A minibinder against NAD(P)H-hydrate epimerase

The target, an NAD(P)H-hydrate epimerase from unclassified Candidatus Hydrogenedentes, or possibly one domain of it: MKTLTAAQMREADRRCIEDLGMPGVVLMNNAGAAVFSEIASGPVGIVCGKGNNGGDGFVVARLALLAGFETRVVLVARPEEISGDARVFMNVYRNLGGVLESAPDEASAATAVRNFADCAVLVDALLGTGTRGEVRGSARAAIEAWPPVYTVAVDLPSGMDADTGEACGTCIHADVTVTFAFAKRGFTFPAAQPFLGRLVVADIGIPPSCAD

The starting binder, 75 residues long: MSEELFEQLVEALERLAKSLSDPDEESLEDLLERVRDIFRELYKAADDPKIKEDIREIYYAVYAELIKDFLKRRR

The binder's second and third helices lie against a site made largely of target loops, around Arg114 to Cys119, Glu144 to Tyr150 and His173 to Asp175. Below, residues numbered up to 75 are the binder's, and higher numbers are the target's. All structures and binding effects are predicted from modelled interfaces, not measured.

In round 1, the sequence containing leucine in place of Tyr60 and methionine in place of Leu71 is predicted to bind more tightly. Leu60, on the third helix, rests against the target's His173 as tyrosine did, while position 71 has no lasting contact either way. The binder's Arg40 gains a hydrogen bond to the Ala117 backbone. A smaller side chain at 60 may let the helices settle better, though neither swap is isolated. Both carry forward.

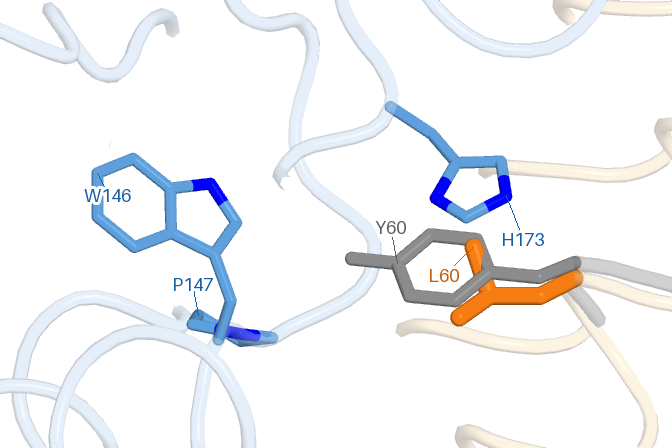
Leucine in place of Tyr60 near Trp146, Pro147 and His173, with the old side chain gray, the new one orange and target residues blue. Dashes in these pictures mark polar contacts in a single prediction; a bond that most other predictions lack is treated as absent in the text.

In round 2, introducing glutamate in place of Pro49 and phenylalanine in place of Arg56 greatly decreases predicted affinity. The model finds no reliable placement for the binder. Pro49 lay against the target's Arg114, and Arg56 hydrogen-bonded to the backbone of Ile143, Glu144 and Trp146. Phenylalanine cannot donate such bonds, making it the likelier cause.

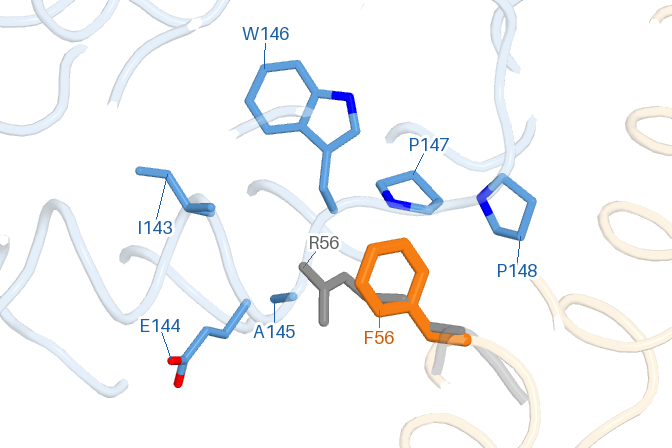
Phenylalanine in place of Arg56, overlaid on the earlier pose beside target residues Ile143 to Pro148.

What valine in place of Tyr43 and lysine in place of Arg56 produce in round 3 is much weaker predicted binding, with no dependable pose. Tyr43, on the second helix, covered the target's Arg114, Ala117, Pro147 and Pro148 and bonded to the Ala145 backbone. Valine lacks that reach and the hydroxyl, while lysine keeps arginine's charge without its broad hydrogen-bonding head. Either change could be responsible.

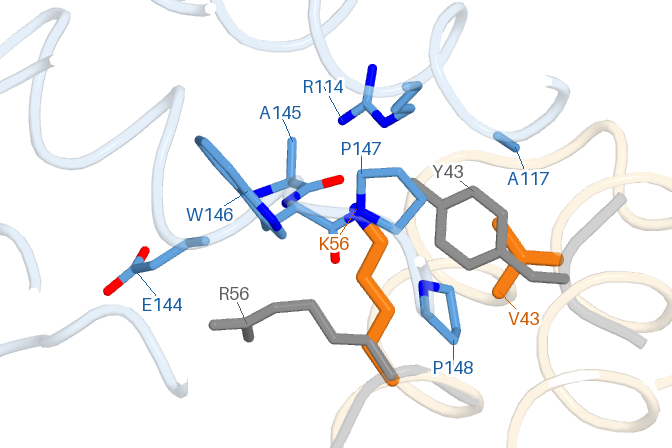
Valine in place of Tyr43 and lysine in place of Arg56, overlaid on the earlier pose near Arg114, Ala117 and Glu144 to Pro148.

The round 4 variant, with glutamate in place of Pro49 and tyrosine in place of Leu60, is predicted to associate less readily than the running best. Glu49 adds a salt bridge to the target's Arg114, and Tyr60 still meets His173, so the contacts do not explain the loss. Together with round 1, it suggests that leucine suits position 60 better than tyrosine.

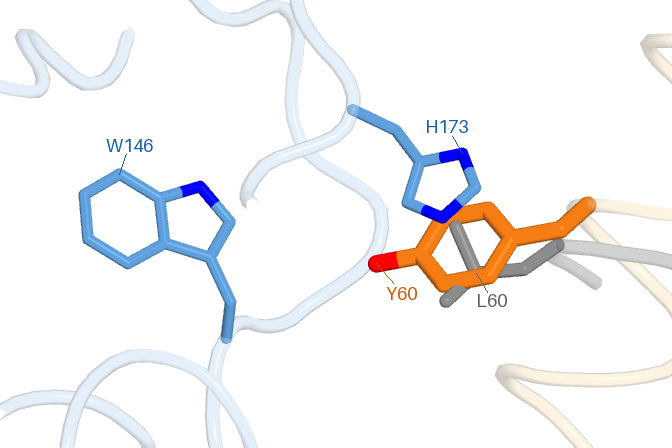
Tyrosine in place of Leu60 beside the target's Trp146 and His173.

Round 5 examines tyrosine in place of Arg40, aspartate in place of Glu53, threonine in place of Tyr59 and phenylalanine in place of Leu60, and the result is a large predicted loss. No convincing complex emerges. Arg40 had bonded to the backbone of Ala117 and Asp118, Tyr59 lay on Pro148, Leu60 met His173, and Glu53 only grazed Glu144. Too much changes to blame one swap.

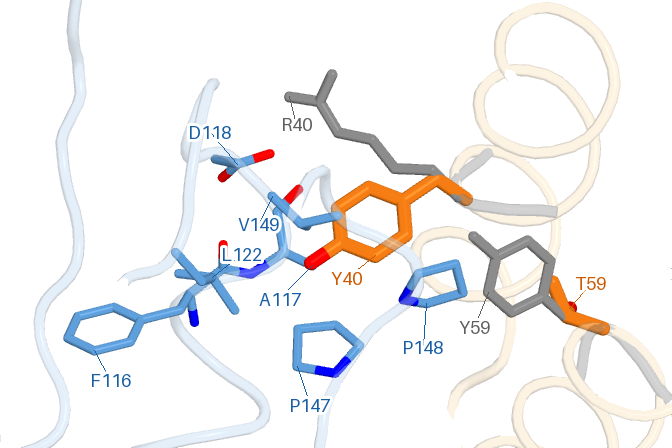
Tyrosine in place of Arg40 and threonine in place of Tyr59, overlaid on the earlier pose near Ala117, Asp118 and Pro148.

In round 6, the sequence containing alanine in place of Arg36, phenylalanine in place of Tyr43, histidine in place of Tyr59 and phenylalanine in place of Leu60 is predicted to bind far more loosely. Its position on the target is uncertain. Alanine cannot reproduce Arg36's salt bridge to Asp175 or its packing along Pro148 to Tyr150, and Phe43 lacks the hydroxyl for bonding to Ala145. The rings introduced at 59 and 60 may also contribute.

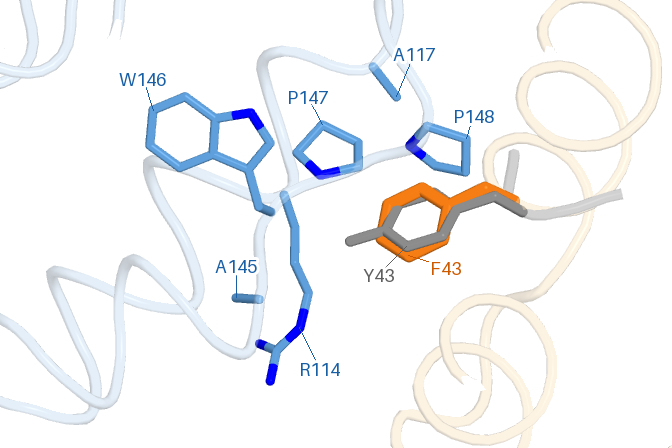
Phenylalanine in place of Tyr43, overlaid on the earlier pose near Arg114, Ala117 and Ala145 to Pro148.

Introducing methionine in place of Lys52 and glutamate in place of Tyr59 in round 7 sharply lowers predicted affinity. The binder has no trustworthy pose. Lys52 only brushed the target's Arg114, so suspicion falls on position 59, where a charged carboxylate replaces a ring that sat against nonpolar Pro148.

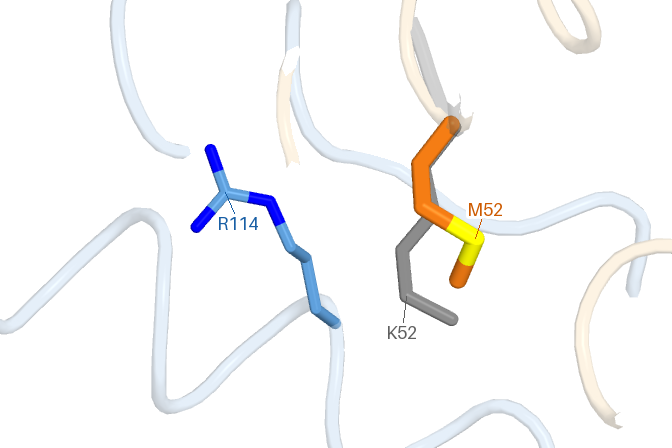
Methionine in place of Lys52, overlaid on the earlier pose beside the target's Arg114.

Round 8 puts tyrosine in place of Arg40, isoleucine in place of both Glu53 and Leu60, and tryptophan in place of Tyr63, producing much weaker predicted binding. The model cannot place this variant with confidence. Arg40's backbone bonds and Tyr63's hydrogen bond to the target's Asp175 are both at stake, but their effects cannot be separated from those of the isoleucines.

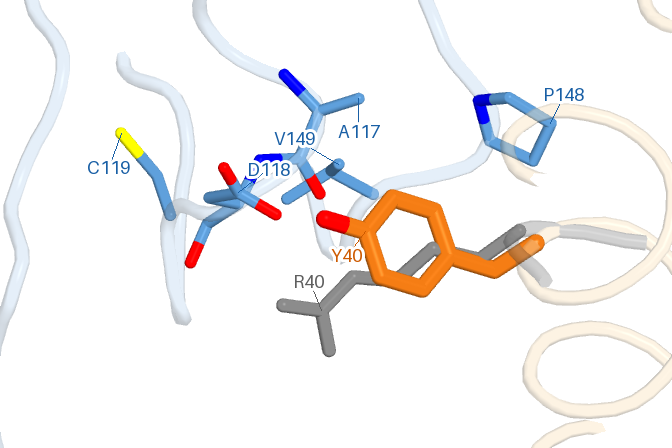
Tyrosine in place of Arg40, overlaid on the earlier pose near Ala117 to Cys119, Pro148 and Val149.

The round 9 variant, with leucine in place of Arg40 and valine in place of Lys44, is predicted to associate far less readily. No settled pose appears. These second-helix residues held the target's Ala117 and Asp118, Arg40 through backbone hydrogen bonds and Lys44 through packing and a salt bridge. Hydrocarbon side chains can supply neither polar interaction, which plausibly explains the drop.

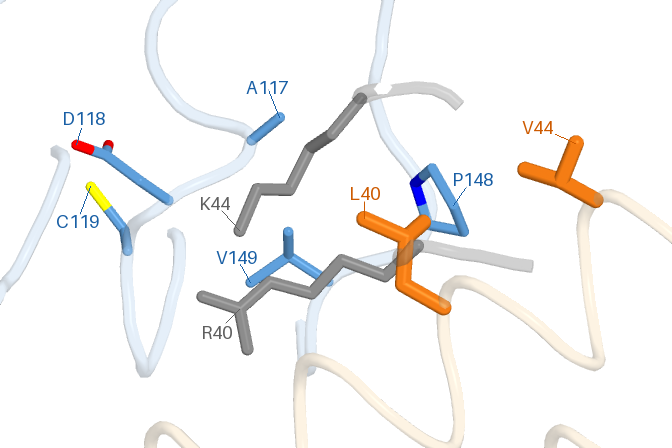
Leucine in place of Arg40 and valine in place of Lys44 near Ala117 to Cys119, Pro148 and Val149.

Round 10 tests isoleucine in place of Leu60 and phenylalanine in place of Tyr63, and predicted binding falls far below the running best. Ile60 still touches the target's His173, but Phe63 has no hydroxyl to bond with Asp175 and hardly reaches it. That carboxylate probably needs a polar partner here, although isoleucine's branching may also cost something.

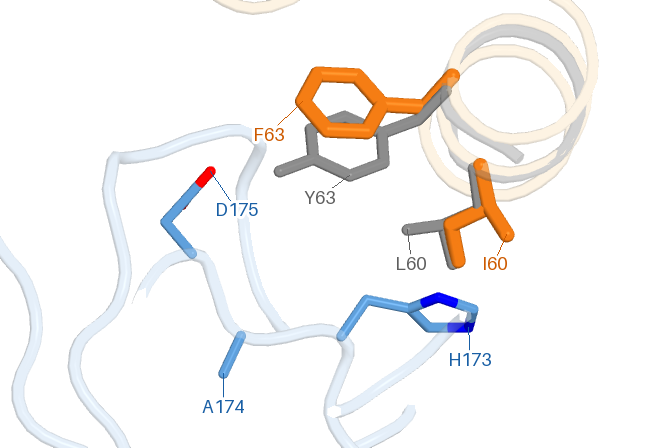
Isoleucine in place of Leu60 and phenylalanine in place of Tyr63 beside His173, Ala174 and Asp175.

In round 11, the sequence containing methionine in place of Arg36 and lysine in place of Tyr63 is predicted to bind more loosely. Lys63 forms a salt bridge with the target's Asp175 and bonds to the His173 backbone, but Met36 keeps none of arginine's contacts. The binder shifts, Phe39 leaves Pro148, and Arg40 and Tyr43 lose their bonds to Ala117 and Ala145. Arg36 appears to help hold the second helix in position.

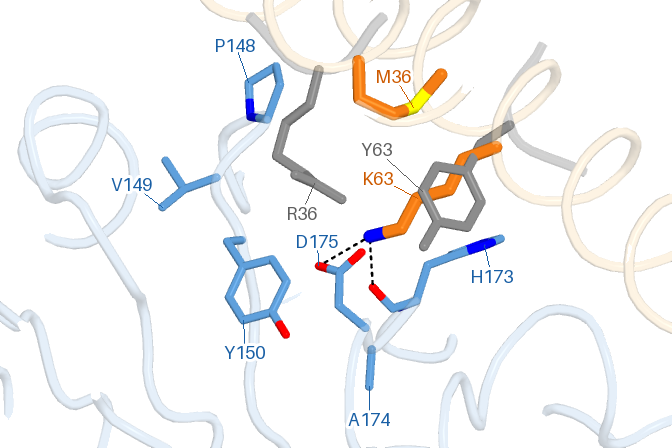
Methionine in place of Arg36 and lysine in place of Tyr63 near Pro148 to Tyr150 and His173 to Asp175.

Introducing aspartate in place of Glu53 and arginine in place of Tyr63 in round 12 increases predicted affinity. Where glutamate scarcely met the target's Glu144, Asp53 forms a salt bridge with Arg114. Arg63 turns the hydrogen bond to Asp175 into a salt bridge and also bonds to the Ala174 backbone, with Arg36 still present. Both swaps match opposite charges, so either or both may help, and both join the running best.

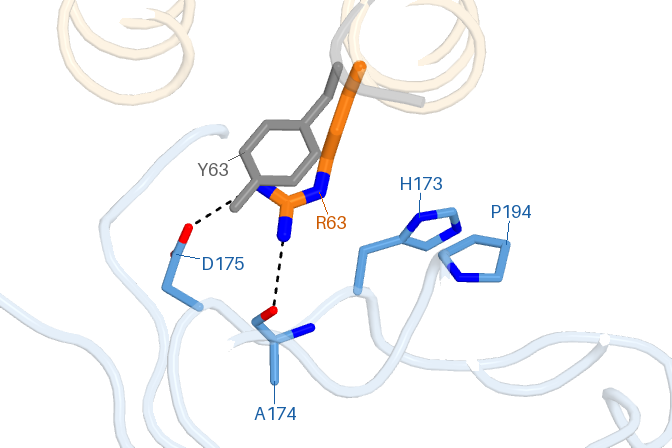
Arginine in place of Tyr63 near the target's His173 to Asp175 and Pro194.

What valine in place of Glu25, isoleucine in place of Leu32, serine in place of Asp54 and tyrosine in place of Lys68 produce in round 13 is tighter predicted binding. None of these positions had a lasting target contact, and only Ile32, on the second helix, now grazes Asp175. Elsewhere, the binder's Met71 comes to rest on Gln193. The contacts explain little of the gain. All four swaps are kept.

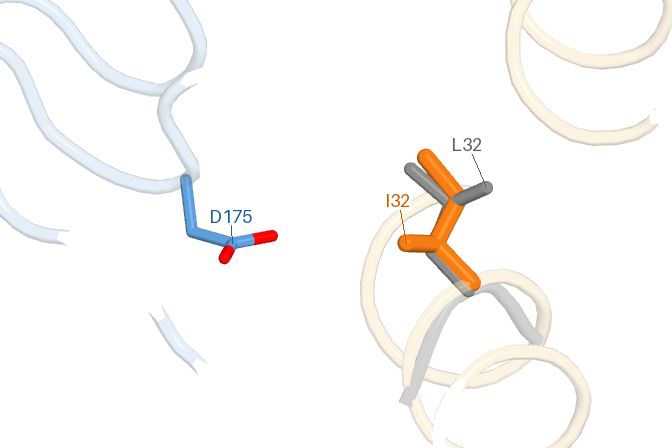
Isoleucine in place of Leu32 near the target's Asp175.

The round 14 variant, with threonine in place of Ile32, lysine in place of Arg36, tyrosine in place of Arg40 and valine in place of Leu60, is predicted to associate less readily. Thr32 leaves Asp175, while Val60 stays on His173. Lys36 keeps the Asp175 salt bridge but loses Tyr150, and Tyr40 bonds to the Ala117 backbone but no longer to Asp118 or Cys119. Phe39 also leaves Pro148. New third-helix packing on Gln193 and Pro194 apparently does not compensate.

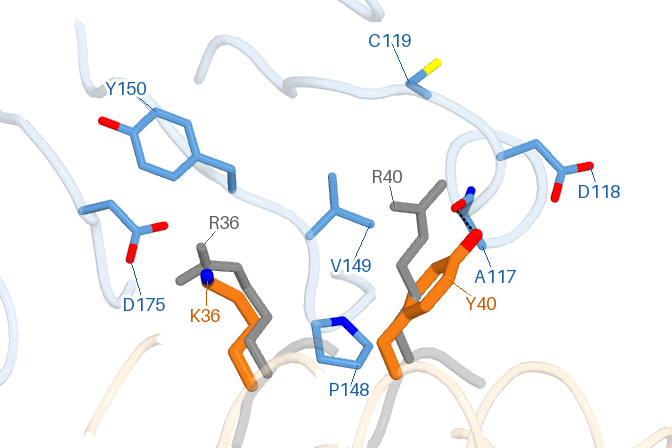
Lysine in place of Arg36 and tyrosine in place of Arg40 near Ala117 to Cys119, Pro148 to Tyr150 and Asp175.

Round 15 examines histidine in place of both Lys52 and Arg56, and the predicted result is rough parity with the running best. His52 packs on the target's Arg114. His56 loses the bond to Ile143 but keeps those to the Glu144 and Trp146 backbone, suggesting that well-placed hydrogen bonds matter more here than a full positive charge. Neither swap is kept.

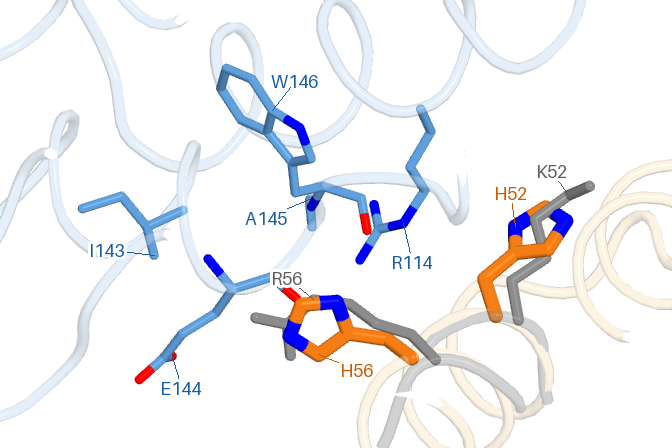
Histidine in place of both Lys52 and Arg56 near Arg114 and Ile143 to Trp146.

In round 16, the sequence containing methionine in place of Phe39, glutamate in place of Arg56, arginine in place of Leu60 and serine in place of Arg63 is predicted to bind far more loosely. Met39 and Arg60 lose touch with the target, Glu56 cannot donate hydrogen bonds to backbone carbonyls, and Ser63 falls short of Asp175. The binder slides, with Arg40 moving over to Asp175 and Arg36 leaving Pro148 to Tyr150.

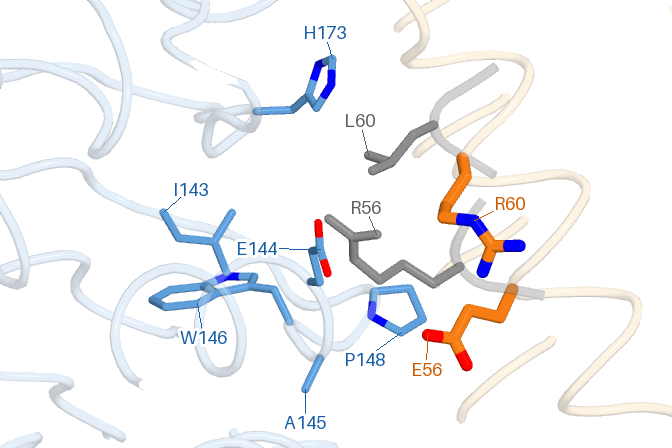
Glutamate in place of Arg56 and arginine in place of Leu60 near Ile143 to Trp146, Pro148 and His173.

Introducing aspartate in place of Glu26, leucine in place of Lys44, glutamate in place of Ala61 and leucine in place of Met71 in round 17 leaves predicted affinity about unchanged. Positions 26 and 61 stay clear of the target, and Leu71 meets Gln193 as methionine did. Leu44 trades the Asp118 salt bridge for packing on Ala117. That bridge thus seems dispensable, pointing to Arg40 as the larger loss in round 9. The running best stands.

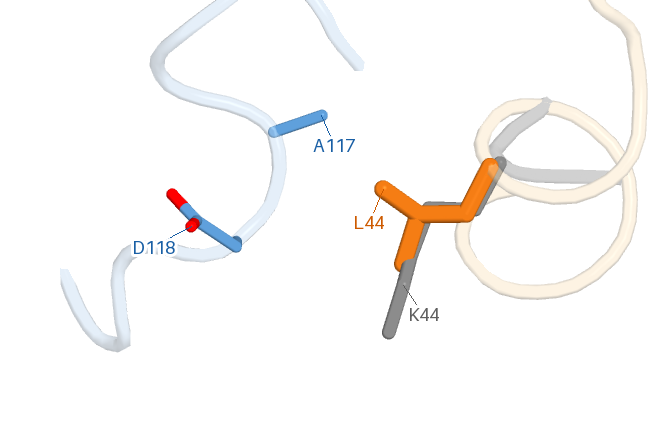
Leucine in place of Lys44 beside the target's Ala117 and Asp118.

What tyrosine in place of Arg36 and isoleucine in place of Arg40 produce in round 18 is much weaker predicted binding. Tyr36 still covers the target's Pro148 to Tyr150, but offers Asp175 only a neutral hydrogen bond. Ile40 packs on Ala117 and Pro148 without any of arginine's backbone bonds. Packing alone seems a poor substitute for this pair's polar contacts.

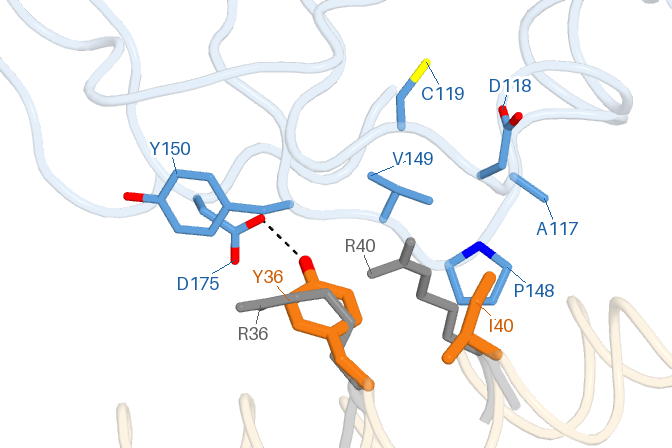
Tyrosine in place of Arg36 and isoleucine in place of Arg40 near Ala117 to Cys119, Pro148 to Tyr150 and Asp175.

The overall best is the round 13 design, which is predicted to bind far better than the start and has a confidently modelled interface. It carries Val25, Ile32, Asp53, Ser54, Leu60, Arg63, Tyr68 and Met71.

Its sequence: MSEELFEQLVEALERLAKSLSDPDVESLEDLIERVRDIFRELYKAADDPKIKDSIREIYLAVRAELIYDFMKRRR

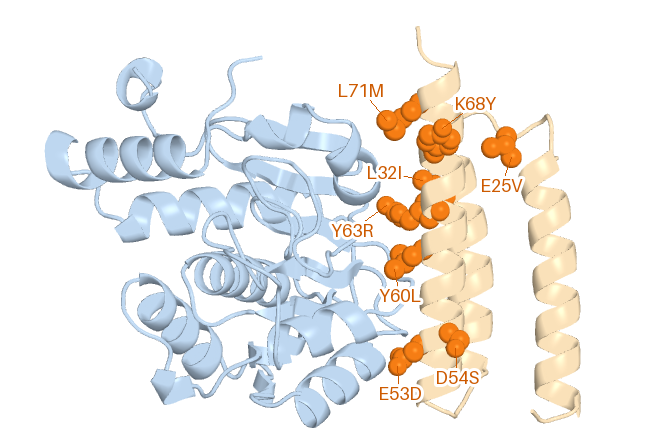
The final complex, with the target pale blue, the binder pale orange and side chains that differ from the start as orange spheres.

The predictions favor a binder that surrounds the target's Pro148 with aromatic rings, at Phe39, Tyr43 and Tyr59, and anchors that patch with polar contacts. Exposed target backbone calls for hydrogen-bond donors: Arg40 for Ala117 to Cys119, the Tyr43 hydroxyl for Ala145, and arginine or histidine at 56 for Glu144 and Trp146. Charges are best matched, with Arg36 and Arg63 on Asp175 and Asp53 on Arg114. Leucine is the favored partner for His173 at position 60, while positions 44, 52 and 71 appear more forgiving.

The predictions disfavor replacing Arg36 or Arg40, even with side chains that still pack, as well as phenylalanine or glutamate at 56, giving up Tyr43 or Tyr59, and leaving Asp175 without a polar partner at 63. Every round combines swaps, so these preferences are inferences from groups of changes.